Target: Immunity protein 35 domain-containing protein from Mycobacteriaceae, possibly a single domain of it.

Target sequence: MSVSQELKEWAELAGYSLTTDSIDNPADIFWNQGGEIRFFLREVADGWVNVTCSDRLQPEYFYFAGRTIEIVERFFFGWFGNTMRSNRGMPPLDTPISTEQLAAGYQVAPRQVNGVDRYVLIDPDGAIAAVASGGSISAASDLVPLSIYLHVPPTEIVRSFTNETGEPLFSVLD

Starting binder sequence: RRLAAFMRRHFPNPEQLLKILPHYRERYPSEFANVEDMDDDELEDLVRFLRRRFRYDPETGEYVRRRFFR

Predicted complex (target, then binder):
């Protein structure tokens, strides 16, 4: 699995290093300098990429899944963008967190995934693009911004999180 | 109330966070309309959401997210 160089560099600005898969662990791992948080990215059936998280070396738990690596990368561009701004003391952005703010044609809906109730992002063609963890509030906060990210190049996401104002994608919170 | 008791179990000094929730309900009614009537699973999800957005600073005794929604 090939995580892009652009995402690797972006993660570094948020304090995360990338370790690529090995014989012993076939996951790509984003991990922070203190080793407190690790994200494990694993390619699974049909091109899907699963993301699990481990806090302080505790057992992995499901965090996110995307239908393609490009979807998972966009999720992380947003995740690391918010983290980078927080680390720098920048104003938090007014990123959308409500299903009323979904990009046109997208839906957030409950589905059973491997016997577990999850919330999913459904694209305008009716296909599931991503699977979130958590309940309706947490899932919306992950999936609604993702619906916006899926229609722009990663460079525009990076530009928006780097700008003090959040433009062009967002604005700052008061 | 059930919300306030739940918040005290999960957050030190939760009064600042409790004051913010009506603003979330007002701004994001689809997600927060039932905030006063949440069951245990919904309250766990609310805690997860709040922990992602706010961090407690033990030095100041305040939650840090410098610009709350209004």
């Amino acid at each position: 699995m090939s995580v892009s160089q652009e995402l690797k560099e972006w993660a570094e600005l948020a304090g995360y290093s990338l370790t690529t898969d090995s014989i012993d662990n076939p996951a790509d791992i984003f991990w922070n300098q203190g080793g407190e948080i690790r994200f494990f990215l694993r390619e699974v059936a049909d091109g899907w990429v699963n993301v699990t998280c481990s806090d302080r070396l505790q057992p992995e738990y499901f965090y996110f899944a995307g239908r393609t690596i490009e979807i998972v990368e966009r999720f992380f561009f947003g995740w690391f963008g918010n983290t980078m701004r927080s680390n720098r003391g920048m104003p938090p952005l007014d990123t959308p967190i409500s299903t009323e703010q979904l990009a046109a044609g997208y839906q957030v809906a409950p589905r059973q995934v491997n016997g577990v109730d999850r919330y999913v992002l459904i694209d305008p063609d009716g296909a599931i693009a991503a699977v979130a963890s958590g309940g309706s509030i947490s899932a919306a906060s992950d999936l609604v911004p993702l619906s916006i990210y899926l229609h722009v190049p990663p460079t525009e996401i990076v530009r928006s999180f780097t700008n003090e104002t959040g433009e062009p994608l967002f604005s700052v919170l008061d | 109330r059930r919300l306030a008791a739940f918040m005290r179990r999960h957050f030190p000094n939760p009064e600042q966070l409790l004051k913010i929730l009506p603003h979330y309900r007002e701004r994001y009614p689809s997600e927060f309309a039932n905030v006063e009537d949440m069951d245990d699973d919904e309250l766990e999800d609310l805690v997860r959401f709040l922990r992602r957005r706010f961090r407690y600073d033990p030095e100041t005794g305040e939650y840090v997210r410098r610009r709350f929604f209004r």

Nothing here has been assayed; all structures and all effects on binding are computed predictions.

## Variant 1

With Y28D/E31D/D45L/F49A on the binder, predicted binding is far below that of the starting design, the initial parent sequence. In the parent, binder Tyr28 rests on target Ile97 and Ser98, Glu31 hydrogen-bonds to target Ser98 and Thr99, and Phe49 lies against target Ile97, Ile137 and Ser141. Binder Asp45, in helix 4, hydrogen-bonds to the target backbone from Gly135 to Ser138. The replacements remove aromatic surface, shorten one acidic side chain and make another nonpolar. The variant cannot be placed reliably on the target, and no single replacement can be blamed.

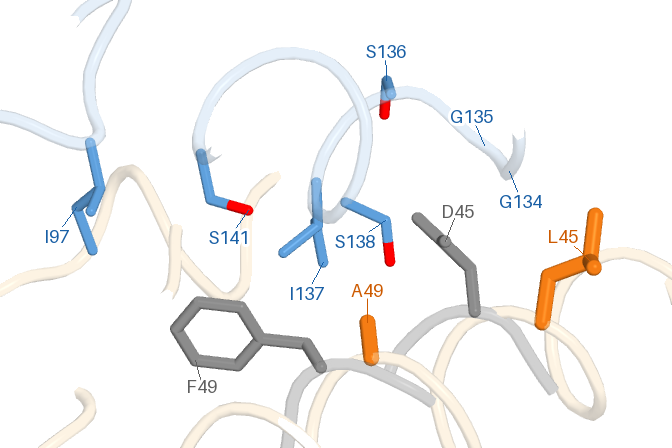
D45L and F49A, overlaid on the earlier pose near target Ile97, Gly135 to Ser138 and Ser141, with old side chains in gray, new ones in orange and target residues in blue. Throughout, dashed lines are the polar contacts of just the one model drawn; the description keeps to bonds found in a majority of the models.

## Variant 2

With Y24E/E31F, modelled binding suffers severely. Tyr24, in binder helix 2, contacts target Ile97 in the parent, and glutamate would put a charge beside that hydrocarbon side chain. Phenylalanine at position 31, in helix 3, cannot form the hydrogen bonds that Glu31 makes with target Ser98 and Thr99. Either mismatch could explain why no dependable binding mode emerges.

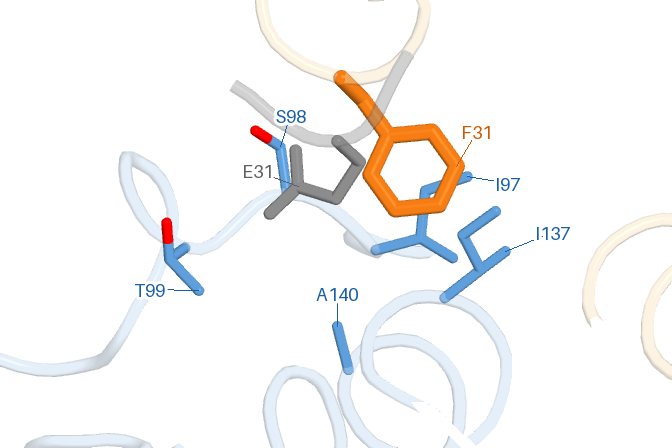
E31F beside target Ile97, Ser98, Thr99, Ile137 and Ala140.

## Variant 3

The change is Y24M/R27W/M38V/F49I, and the predicted hold on the target is much looser. Binder Tyr24 and Phe49 both give up aromatic rings that meet target Ile97, while tryptophan cannot keep the salt bridge from binder Arg27 to target Asp94. Met38, in a binder loop, only grazes target Ile137. The variant's position on the target is unresolved. Positions 24 and 49 stay hydrophobic, so shape may matter there, although the lost charge pair is also a plausible cause.

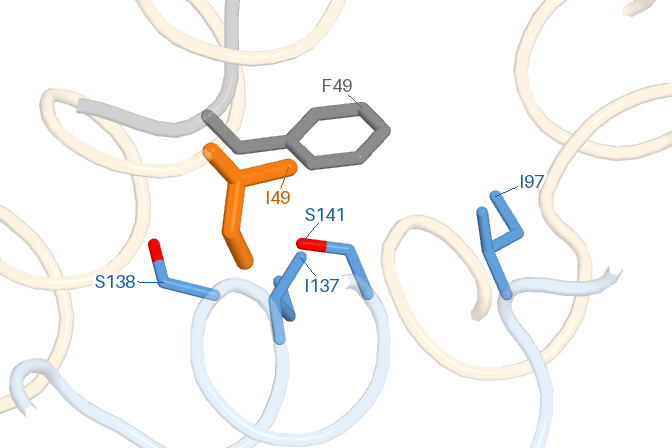
F49I, overlaid on the earlier pose, with target Ile97, Ile137, Ser138 and Ser141.

## Variant 4

Relative to the parent sequence, Y28F weakens the predicted association. At this binder loop position, phenylalanine lies against target Ile97 and Ser98 just as tyrosine does, so the contacts do not explain the decline. The only chemical difference is the hydroxyl, which may suit a site where polar target residues surround Ile97.

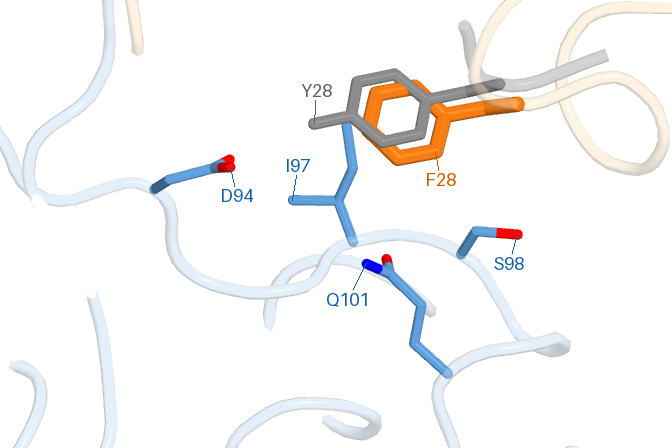
Y28F with target Asp94, Ile97, Ser98 and Gln101.

## Variant 5

Here D45L/R65H sharply lowers predicted binding. Binder Asp45 sits where a target loop enters the helix beginning at Ser136. The first turn of a helix exposes backbone NH groups that are good partners for a carboxylate, and leucine offers them no acceptor. Arg65, in binder strand 2, also exchanges the long side chain that touches target Pro92 and Leu173 for a compact ring. The complex is too uncertain to interpret. Loss of the aspartate is a plausible cause, but it is not tested alone.

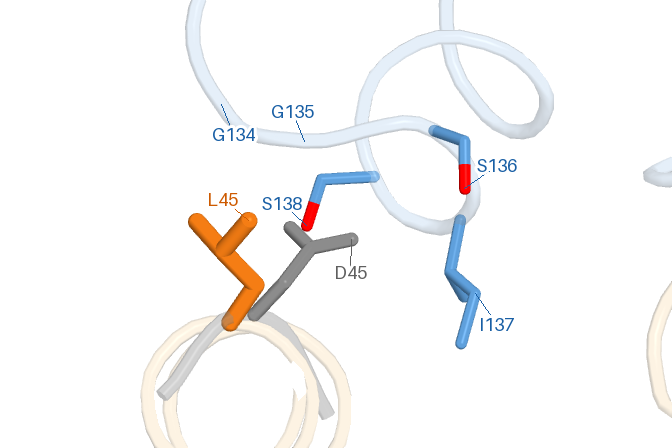
D45L, overlaid on the earlier pose, beside target Gly134 to Ser138.

## Variant 6

The single replacement F32N is predicted to weaken the interaction greatly. Phe32, in binder helix 3, rests against target Ile137, whereas asparagine is smaller and polar, and the variant finds no well-defined position on the target. The ring probably covers the isoleucine and may also help hold the binder's own helices together.

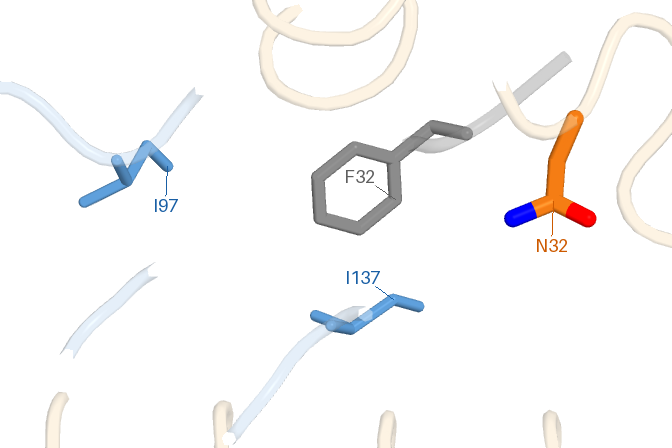
F32N, overlaid on the earlier pose, with target Ile97 and Ile137.

## Variant 7

With S30M/D45E/R52W/F69M on the binder, computed binding is far below the parent's. Methionine removes the hydroxyl with which binder Ser30 bonds to target Glu100, and tryptophan removes the salt bridge from binder Arg52 to target Asp142. Glutamate keeps the charge of Asp45, but its extra length may misplace the carboxylate against the target backbone. Binder Phe69 has no persistent target contact to lose. No trustworthy complex is obtained, and these effects cannot be separated.

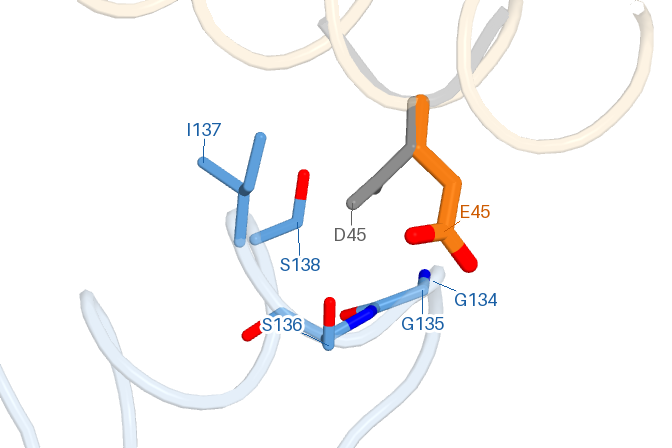
D45E, overlaid on the earlier pose, beside target Gly134 to Ser138.

## Variant 8

With R48T, predicted binding suffers. Arg48 extends from binder helix 4 to hydrogen-bond with target Ser133, including its backbone, and lies against both Ser133 and Ser138. Threonine merely brushes Ser138. The shorter side chain appears unable to span the distance to this serine-rich surface.

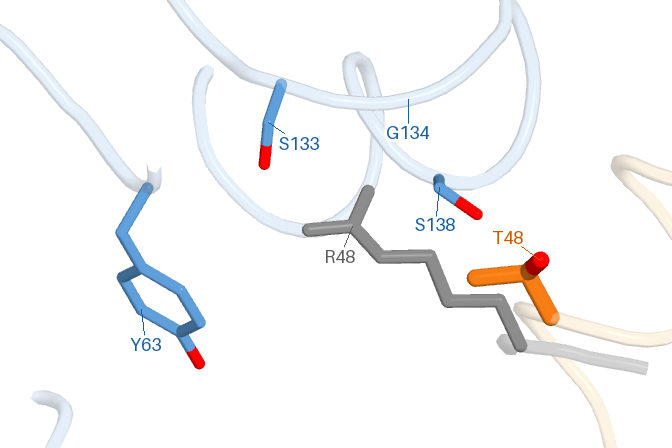
R48T with target Tyr63, Ser133, Gly134 and Ser138.

## Variant 9

The change is S30Y, and the modelled hold on the target is much looser. Ser30, in binder helix 3, hydrogen-bonds to target Glu100 in the parent, while the variant has no reliable placement. Tyrosine also carries a hydroxyl, but at the far end of a bulky ring. A small polar side chain probably fits better beside this target loop, an inference consistent with the methionine in variant 7.

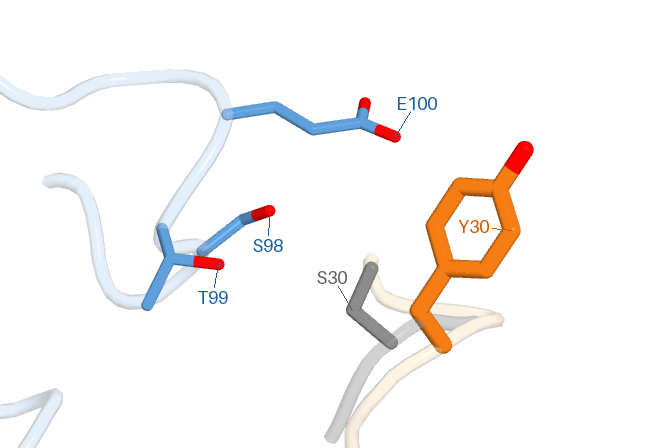
S30Y with target Ser98, Thr99 and Glu100.

## Variant 10

Relative to the parent sequence, R65F strengthens the predicted association. Binder Arg65 touches target Pro92 and Leu173, but the phenylalanine makes no lasting target contact, and the binder shifts. Binder Tyr24 now meets target Leu173, Phe32 reaches target Ile97, and Tyr28 hydrogen-bonds to target Asp94. In exchange, binder Ser30 and Glu31 lose their hydrogen bonds to target Glu100 and Thr99, respectively. The benefit therefore seems indirect, perhaps arising from better seating of the aromatic residues. This variant becomes the parent sequence.

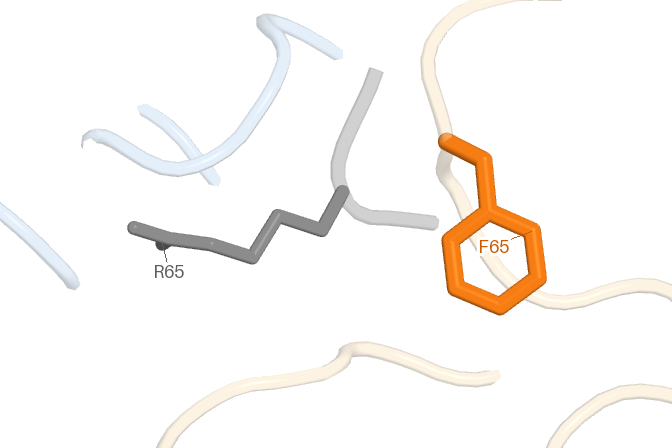
R65F, with the old binder overlaid on the new pose and no target residue near enough to be drawn.

## Variant 11

Here L3V/F68L raises predicted binding. Position 3, in binder helix 1, has no regular contact with the target as either leucine or valine. Phe68, in the binder's C-terminal tail, lies against target Asp174, and leucine gives up that contact. Elsewhere, binder Arg48 picks up a hydrogen bond to the backbone of target Ser133 relative to the parent. The contacts at the replaced positions do not account for the gain, and both replacements are carried forward.

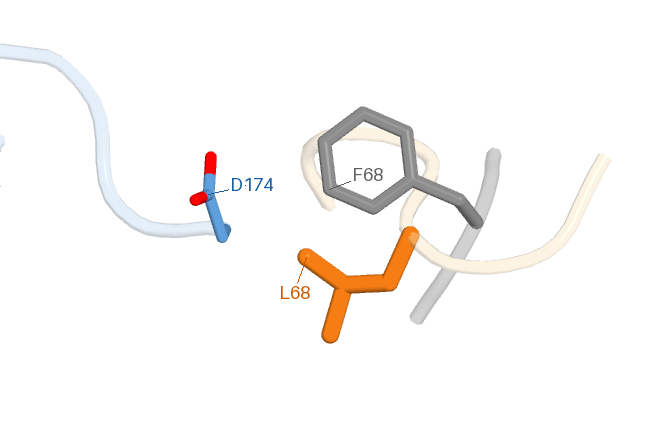
F68L beside target Asp174.

## Variant 12

The pair R48H/F49L is expected to weaken the interaction greatly. Both positions lie in binder helix 4. Histidine has less reach than Arg48, which bonds to target Ser133 and rests on Ser138. Leucine lacks the broad ring with which Phe49 covers target Ile97, Ile137 and Ser141. The variant settles into no credible binding mode. The result agrees with earlier losses involving these positions, without showing which replacement matters more.

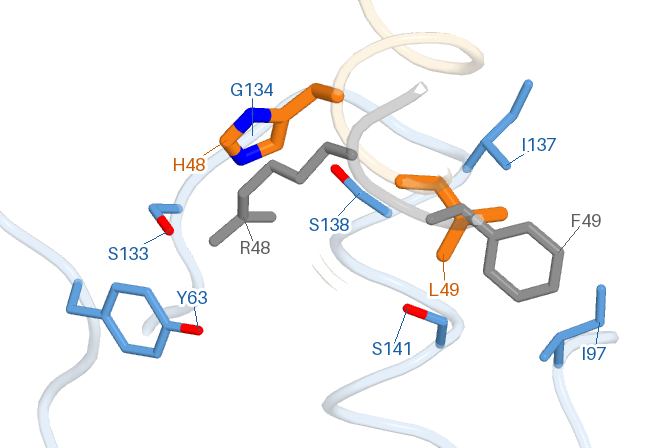
R48H and F49L with target Tyr63, Ile97, Ser133, Ile137, Ser138 and Ser141.

## Variant 13

With D41A/R67A/L68N/R70Q on the binder, predicted binding is up from the parent. None of the four original residues contacts the target consistently, nor does the new Ala41 in helix 4. The tail, however, now engages the target. Binder Ala67 rests on target Asn82 and hydrogen-bonds through its backbone to Ser86. Binder Asn68 lies against target Trp79 and bonds to its backbone and to Thr83, while binder Gln70 meets target Ile37.

The binder also shifts. Its Tyr24 contacts target Ile97 and its Ser30 bonds to target Glu100 again. The binder-to-target contacts from Tyr28 to Asp94 and from Phe32 to Ile97 disappear, as does a hydrogen bond from the Asp45 backbone to Ser138. Small or neutral polar residues plausibly let the tail lie along the target helix, but no replacement is isolated. All four enter the parent sequence.

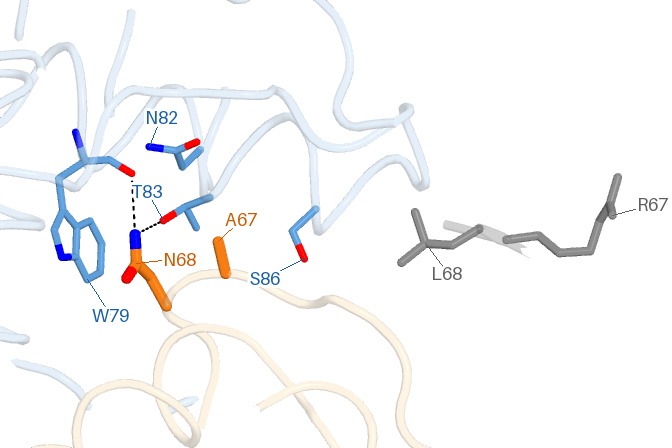
L68N and R67A, with the old binder overlaid on the new pose, beside target Trp79, Asn82, Thr83 and Ser86.

## Variant 14

With R48S, computed binding suffers severely. In the current parent, binder Arg48 simply rests against target Ser138. Serine hydrogen-bonds to that residue instead, and the binder moves. The backbones of binder Asp45 and Phe49 also bond to Ser138, and binder Tyr28 bonds to target Asp94, but binder Ser30 loses target Glu100 and Glu31 loses a bond to target Thr99. The new hydrogen bonds evidently do not compensate. Together with the threonine and histidine variants, this suggests that arginine's length or charge helps seat the binder.

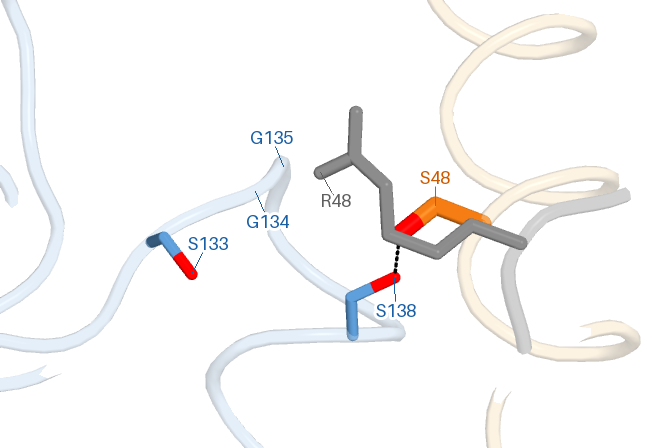
R48S with target Ser133, Gly134, Gly135 and Ser138.

## Variant 15

The change is L17M, and the predicted hold on the target is looser. Neither side chain at this position in binder helix 2 maintains contact with the target. Nevertheless, binder Glu31 loses its contact with target Ala140, binder Leu46 leaves target Ile137, and the binder Ala67 backbone no longer bonds to target Ser86. Exchanging branched leucine for flexible methionine may disturb the internal packing that positions these residues.

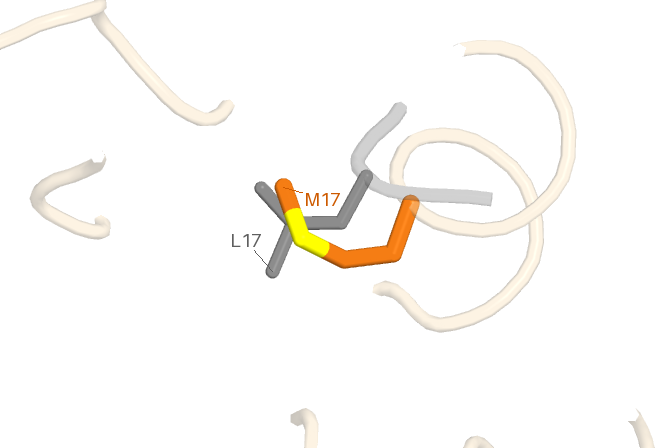
L17M, with no target residue near enough to be drawn.

## Variant 16

Relative to the parent sequence, K19R leaves the predicted association essentially unaltered. The replacement keeps a positive charge in binder helix 2, and neither residue engages the target steadily, which probably explains the tolerance. The parent keeps Lys19.

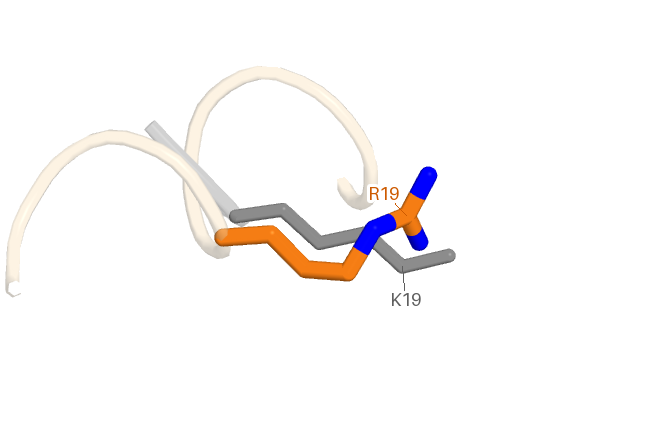
K19R, with no target residue near enough to be drawn.

## Final design and interface preferences

The best design is variant 13, which carries L3V/D41A/R65F/R67A/F68N/R70Q relative to the start. It is predicted to bind far better than the starting design, and its interface is modelled with confidence.

Final binder sequence: RRVAAFMRRHFPNPEQLLKILPHYRERYPSEFANVEDMDDAELEDLVRFLRRRFRYDPETGEYVFRANFQ

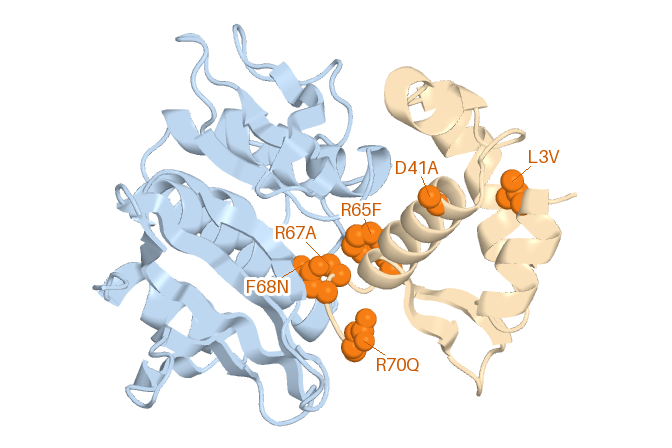
The whole final complex, with the target in pale blue, the binder in pale orange and side chains that differ from the start as orange spheres.

The predictions favor a hydrophobic center over target Ile97 and Ile137, supplied by binder Tyr24, Tyr28, Phe32, Leu46 and Phe49. Single replacements support tyrosine over phenylalanine at position 28 and phenylalanine over asparagine at 32. The case for aromatic rings at 24 and 49 rests on combined replacements.

Around this center, the predictions favor polar side chains of suitable length. Binder Asp45 meets the target backbone from Gly135 to Ser138, Glu31 bonds to target Ser98 and Thr99, and Arg27 and Arg52 pair with target Asp94 and Asp142. These four are likewise replaced only in combination. More direct evidence supports a small serine at binder position 30, facing target Glu100, and a long arginine at 48, beside target Ser138.

Toward the binder's C terminus, the models prefer phenylalanine to arginine at position 65, where the ring rests on target Pro92 in the final complex. They also favor, as a group, small or neutral polar tail residues against target Ile37 and the helix spanning Trp79 to Ser86. The changes to avoid, on these predictions, are shrinking the central aromatics or making them polar, adding bulk at 30, shortening Arg48, removing the acidic hydrogen-bond partners, and altering Leu17, which appears to support the interface indirectly.